# A minibinder against a hydrophobic patch on an HU protein

A methionine lay at the heart of the site, flanked by a phenylalanine and ringed by nonpolar binder side chains. It belonged to the target, an HU family DNA-binding protein from a Bdellovibrionales bacterium. All structures and outcomes here were computed, not measured, and real binding may differ.

Target sequence: MAAKKKIAASATTIKSARVGKPANGTQFSQTELFDCIKDCCELDNRRTAKDVYTAFSEMIQDALKKGYKVPLPGIGKMQVRRSKARMGRNPATGETIRIAAKKRVRLTPSKACKEAVL

Starting 81-residue minibinder: GPEEEFERIVEEAMAEGDSPLTRFFVSWLRMAFEEAVRREEEGEEGETVPERLYPLRLILGLFIKMMKRRRAAAAAAAHHQ

Computed backbone of the complex, before any changes:
Amino acid sequence: MAAKKKIAASATTIKSARVGKPANGTQFSQTELFDCIKDCCELDNRRTAKDVYTAFSEMIQDALKKGYKVPLPGIGKMQVRRSKARMGRNPATGETIRIAAKKRVRLTPSKACKEAVL
Amino acid sequence: GPEEEFERIVEEAMAEGDSPLTRFFVSWLRMAFEEAVRREEEGEEGETVPERLYPLRLILGLFIKMMKRRRAAAAAAAHHQ
């Protein structure tokens, strides 16, 4: 129905553009991102898009926790990297203290991603 | 060969049921495999296609475990009510 399309908060406008404009400057809200995912993946509603994204994000987090390097086709790869370990001493006790290598989550863009956006 | 192993990975993922999450995951797997093949064909040094398949099998295991957890959580929520 034509009226439904217009009243549904311009859903057709946002959903017919693969990536719409964010309402707040150049920063997408999570809601706007999920609307884009809904449209790109032809999902029934925003909640389904959020569920898919959340489940996938949790799976990636689990893989990173296990030490896996996770490919993100079209974007790059993610991994947990150790920063340089630092040796230290507790000055009060003289004990050698654990200054373990600090773990950092890193996303490295692929060549394909850079070429597509630059 | 590596193509048959990849198709087995896809079949195992699809066995979790036809859902938006499964379709998204299978699409992601196919993109990852095609990228591995492309890199080998372009002569990029590094891991071979079979070596790049190993992470996909590990991630498949995580996907299956996640689907089991989601089903268990749904069952627990229904029982709690």

That methionine, M59, shared a helical surface of the target with V52, A55 and F56, bordered by Y68, P71 and P73. The binder covered this patch with its second and third helices. Each trial made substitutions in the current lead, initially the starting design.

## Trial 1: A to M at position 32, L to K at position 58

Under these substitutions, predicted binding was far worse. Binder A32 had grazed target P73, and binder L58 had rested against target Y68. The variant could not be placed reliably, so crowding at 32 and an ill-suited charge at 58 both remained possible causes.

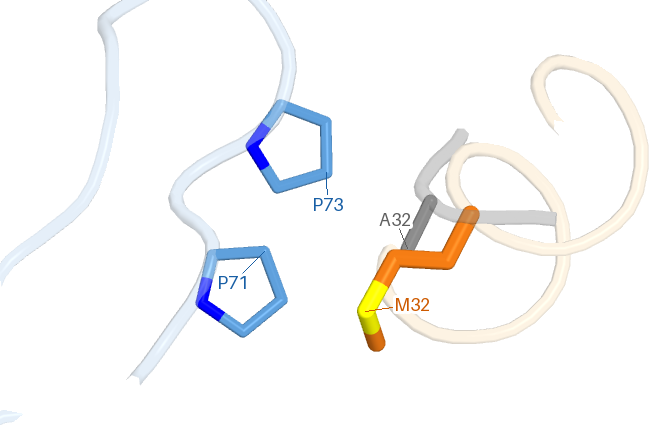
A to M at position 32 near target P71 and P73, with the old side chain gray, the new one orange and target residues blue. Throughout, dashed lines are the polar contacts of just the one model drawn; the text follows the consensus of the predictions, so the two can differ.

## Trial 2: L to I at position 21, W to I at position 28

Versus the current lead, this variant was predicted to be much the weaker binder. On the second helix, L21 had covered target V52 and A55, while W28 spanned target F56, P71 and P73. No dependable complex emerged. Isoleucine branches near the backbone and lacks a broad ring, so either substitution could have spoiled the fit.

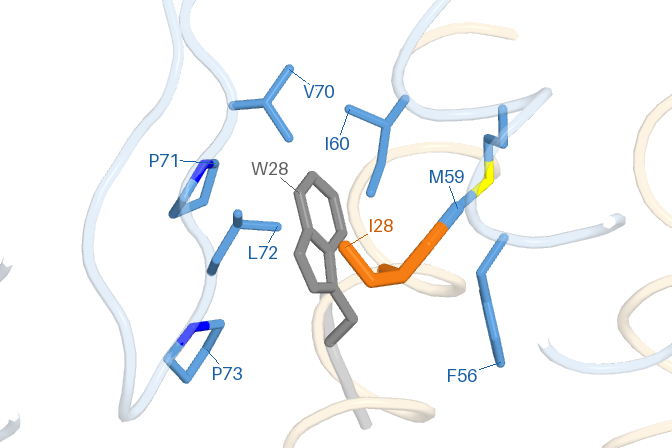
W to I at position 28, among target residues including F56, P71 and P73.

## Trial 3: L to Y at position 58

With this substitution, recognition was expected to deteriorate sharply. The third-helix leucine had leaned on target Y68, whereas the tyrosine variant had no clear binding mode. Aromatic rings can stack, but this spot may have lacked the room or geometry for it.

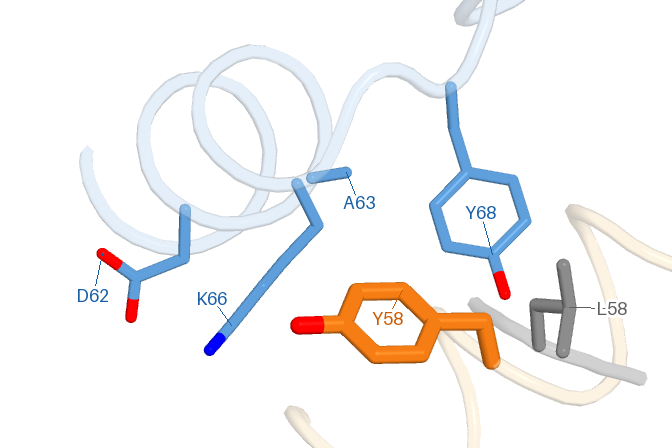
L to Y at position 58, with target D62, A63, K66 and Y68.

## Trial 4: P to V at position 20

Introducing valine brought a decline in predicted binding. Binder P20, on the second helix, had met target L43 and T48. Valine kept the former but traded the latter for target V52, suggesting that proline's shape or backbone restraint offered something hydrophobicity alone did not.

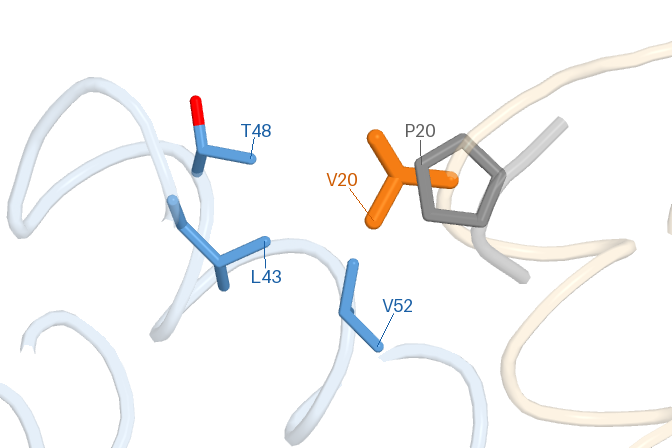
P to V at position 20, with target L43, T48 and V52.

## Trial 5: R to V at position 39

Under this substitution, computed binding was essentially unaffected. Binder R39, on the second helix, had only brushed target S110, and valine made no lasting contact. Binder E35 gained contact with target P73 and a hydrogen bond to the backbone of target G74, without evident benefit. The substitution was not kept.

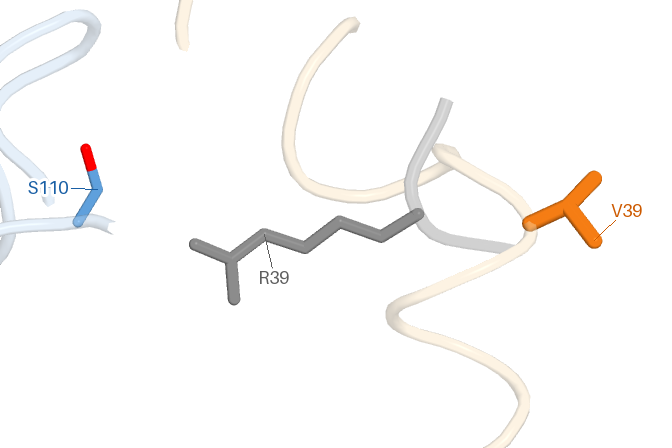
R to V at position 39, beside target S110.

## Trial 6: F to I at position 25, L to W at position 62

Against the current lead, this pair gave a far weaker binder in the prediction. Binder F25 had lain against target F56 and M59, and binder L62 among target D62, A63, K66 and Y68. The variant's placement was uncertain. A cavity at 25, excess bulk at 62, or both might have been responsible.

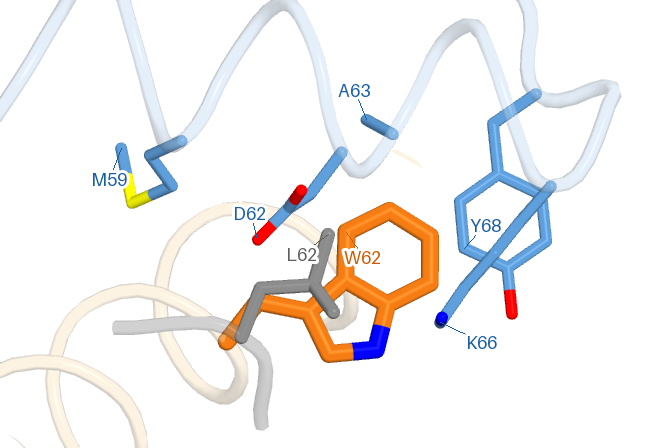
L to W at position 62, laid onto the earlier pose, with target M59, D62, A63, K66 and Y68.

## Trial 7: L to I at position 58

With isoleucine here, recognition was predicted to deteriorate. It still reached target Y68, but binder L62, one helical turn away, lost contact with target D62. Merely moving a side-chain branch apparently disturbed the neighbouring packing.

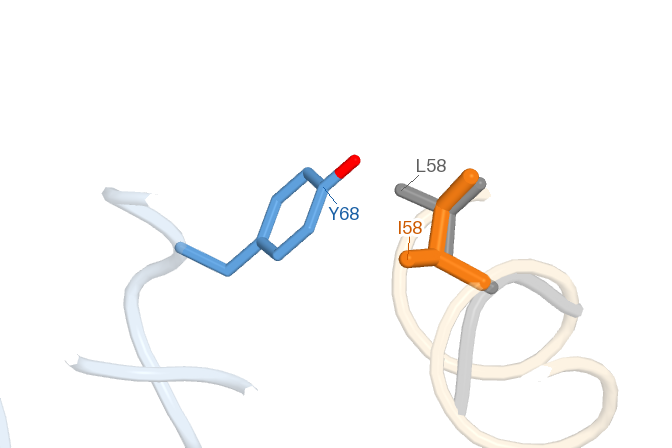
L to I at position 58 beside target Y68, with the old binder laid onto the new pose.

## Trial 8: F to L at position 24, L to I at position 58

Introducing both produced a steep decline in modelled binding. Binder F24 had engaged target V52 and F56, and binder L58 target Y68, but no convincing arrangement remained. Isoleucine at 58 had cost less alone, so leucine at 24 probably added to the damage in this combination.

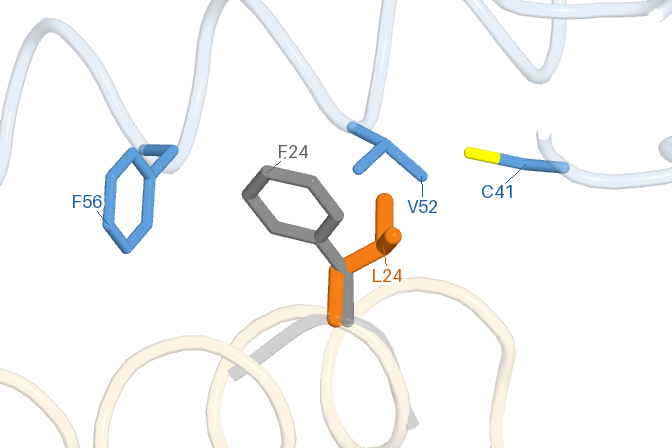
F to L at position 24, laid onto the earlier pose, with target C41, V52 and F56.

## Trial 9: M to W at position 31, A to Y at position 32

Under these substitutions, expected binding was far worse. Binder M31 had rested on target P73, with binder A32 just reaching it. The model could not settle on a complex. Adjacent large rings may have overfilled the space beside this target loop, though neither was tested alone.

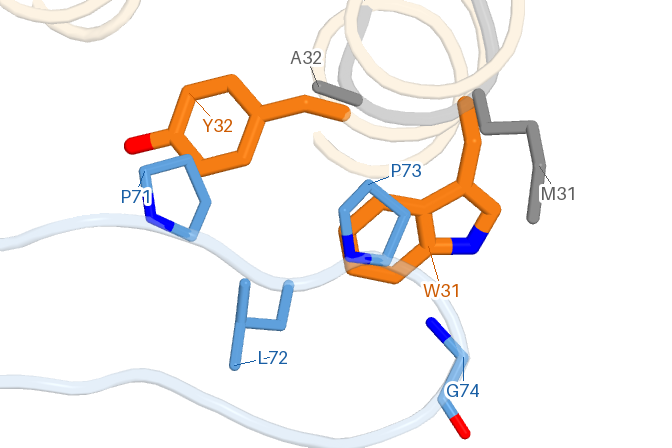
M to W at position 31 and A to Y at position 32, laid onto the earlier pose, with target P71 through G74.

## Trial 10: R to E at position 70

Compared with the current lead, the glutamate variant was predicted to bind far more weakly. Binder R70, on the third helix, had only skimmed target D51 and A55, yet the variant had no reliable placement. Repulsion between the new glutamate and target D51 was a plausible cause.

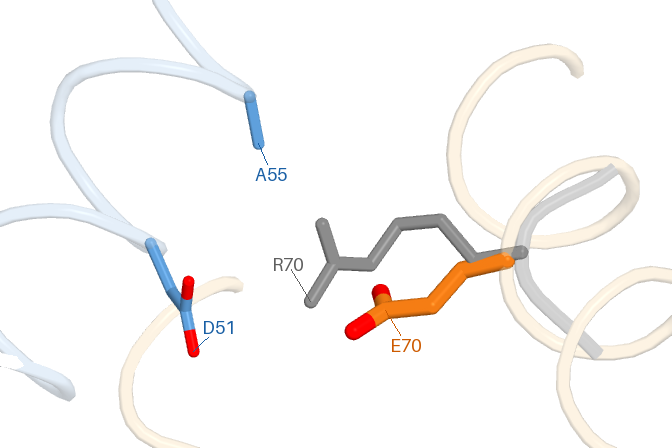
R to E at position 70, laid onto the earlier pose, with target D51 and A55.

## Trial 11: M to I at position 66

Once this substitution was made, computed recognition deteriorated greatly. Binder M66 had stretched from the third helix across target A55 and M59, and its replacement left the complex poorly defined. A flexible, unbranched chain probably followed this surface better than the shorter, stiffer isoleucine.

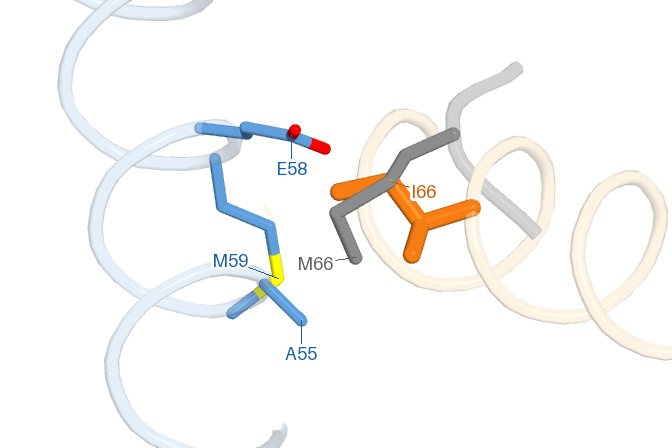
M to I at position 66, with target A55, E58 and M59.

## Trial 12: F to A at position 24, L to I at position 62

Introducing this pair gave no appreciable shift in predicted binding. Binder A24 kept target F56 but lost V52, while binder I62 gave up target K66 and gained M59. The ring at 24 was thus dispensable here, although isoleucine may have compensated for its loss. Neither substitution was retained.

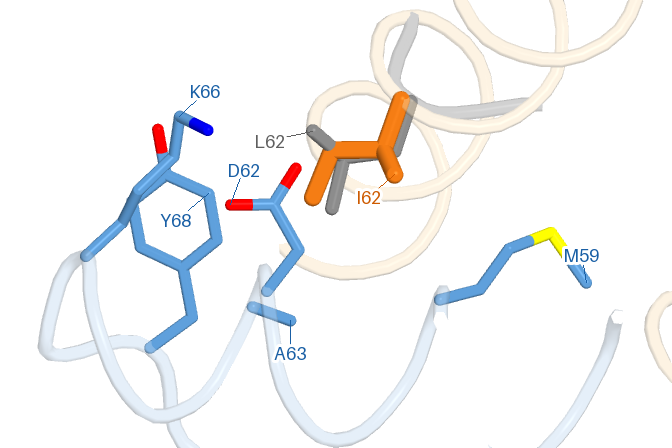
L to I at position 62 with target M59, D62, A63, K66 and Y68, the old binder laid onto the new pose.

## Trial 13: A to I at position 32, L to M at position 58

Under these substitutions, modelled binding was much worse. The original residues had faced target P73 and Y68 respectively, and the variant yielded no trustworthy structure. Both replacements were nonpolar, which pointed to a problem of shape without showing which position was responsible.

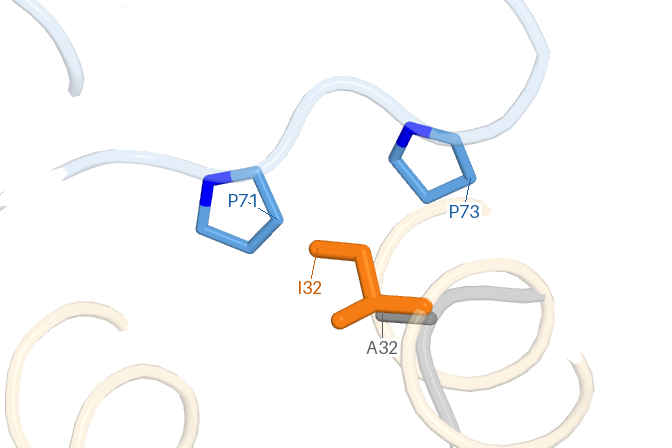
A to I at position 32, laid onto the earlier pose, with target P71 and P73.

## Trial 14: W to Y at position 28, I to K at position 64

Versus the current lead, still the starting design, this variant was predicted to be the stronger binder, and both substitutions were carried forward. Binder Y28 preserved tryptophan's contacts with target F56, P71 and P73 and added a hydrogen bond to the backbone of P71. Binder A32 also settled against target P73.

Tyrosine plausibly suited this spot by offering a ring to the nonpolar side chains and a hydroxyl to the strand's backbone. Position 64, on the third helix, made no persistent target contact before or after, but an indirect contribution from lysine could not be excluded.

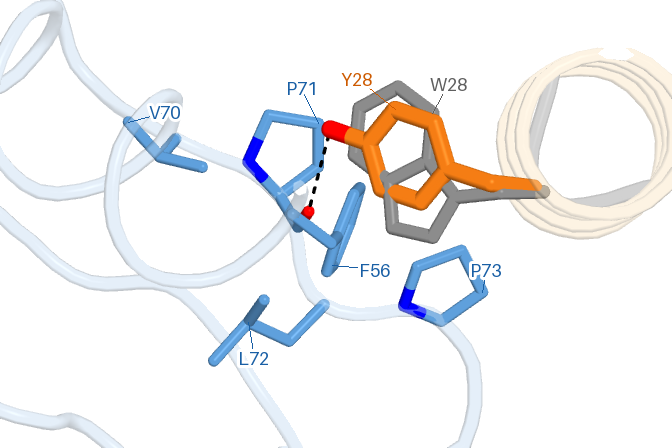
W to Y at position 28, among target residues including F56, P71 and P73.

## Trial 15: S to A at position 27

With this substitution, recognition was expected to continue largely unaltered. Binder S27, on the second helix, had no regular partner on the target, and alanine only grazed target I14. The hydroxyl seemed to matter little, and the current lead kept its serine.

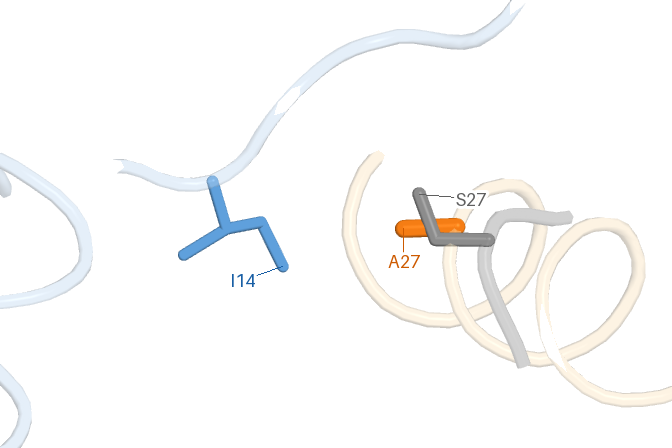
S to A at position 27, near target I14.

## Trial 16: Q to H at position 81

Introducing histidine produced no real shift in computed binding. Neither side chain engaged the target steadily from the binder's terminal loop, which probably explained the indifference. Glutamine stayed.

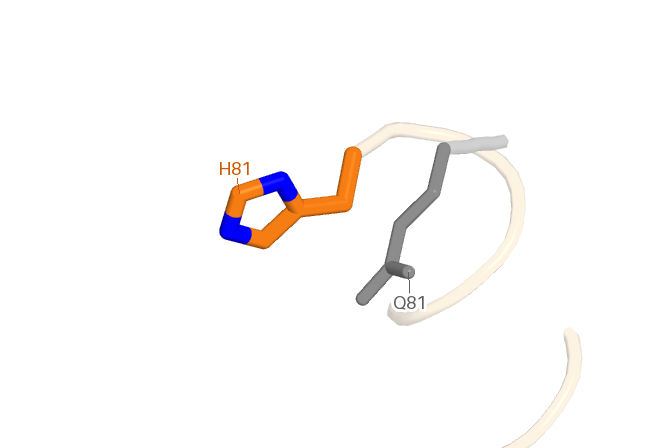
Q to H at position 81, with no target residue close enough to be drawn.

## Trial 17: P to S at position 55

Under this substitution, predicted binding was better, and the variant became the current lead. Serine, like proline, made only glancing contact with target K69, but the binder shifted and its R52 came to lie against target P71. Proline restricts the backbone and cannot donate a helical hydrogen bond, so its removal may have let the third helix seat differently.

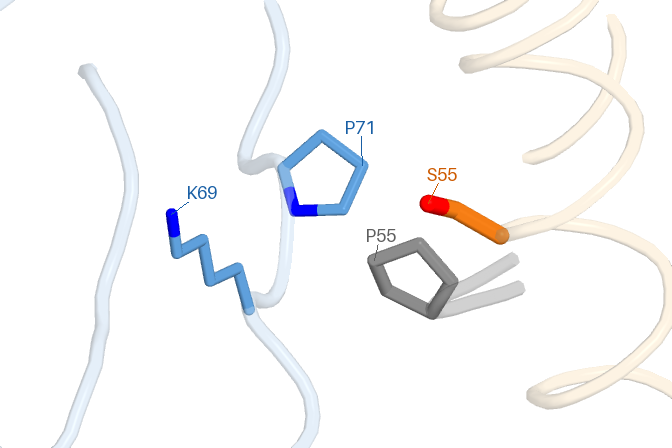
P to S at position 55, with target K69 and P71.

## The resulting design

The best design came from trial 17 and was predicted to bind far better than the start, with a confidently modelled interface. It carried W to Y at position 28, P to S at position 55 and I to K at position 64.

Final sequence: GPEEEFERIVEEAMAEGDSPLTRFFVSYLRMAFEEAVRREEEGEEGETVPERLYSLRLILGLFKKMMKRRRAAAAAAAHHQ

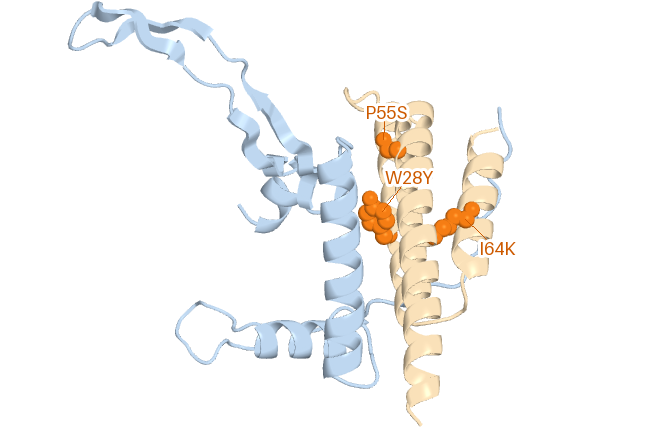
The whole final complex, with the target pale blue, the binder pale orange and side chains that differ from the start as orange spheres.

## What the target wanted from a binder

The predictions favored a closely fitted nonpolar face. Binder F25, I59, F63 and M66 surrounded target M59, while binder L21 and F24 covered target V52, A55 and F56. Single substitutions supported proline over valine at 20, flexible methionine over isoleucine at 66, and leucine over isoleucine or tyrosine at 58, opposite target Y68. Evidence at binder positions 21, 24, 25 and 62 came only from pairs, with a medium aliphatic chain appearing to suit 62. Binder positions 59 and 63 were never varied.

Around this core, the favored design placed tyrosine at 28 to hydrogen-bond with the backbone of target P71, methionine at 31 and a small alanine at 32 against target P73, and serine instead of proline at 55. Its R70 formed a salt bridge with target D51.

The predictions argued against a negative charge at 70 and, less directly, against enlarging positions 31, 32 or 62. Peripheral substitutions at 27, 39 and 81 made little difference. Across the nonpolar face, side-chain shape appeared to count for more than added hydrophobic bulk.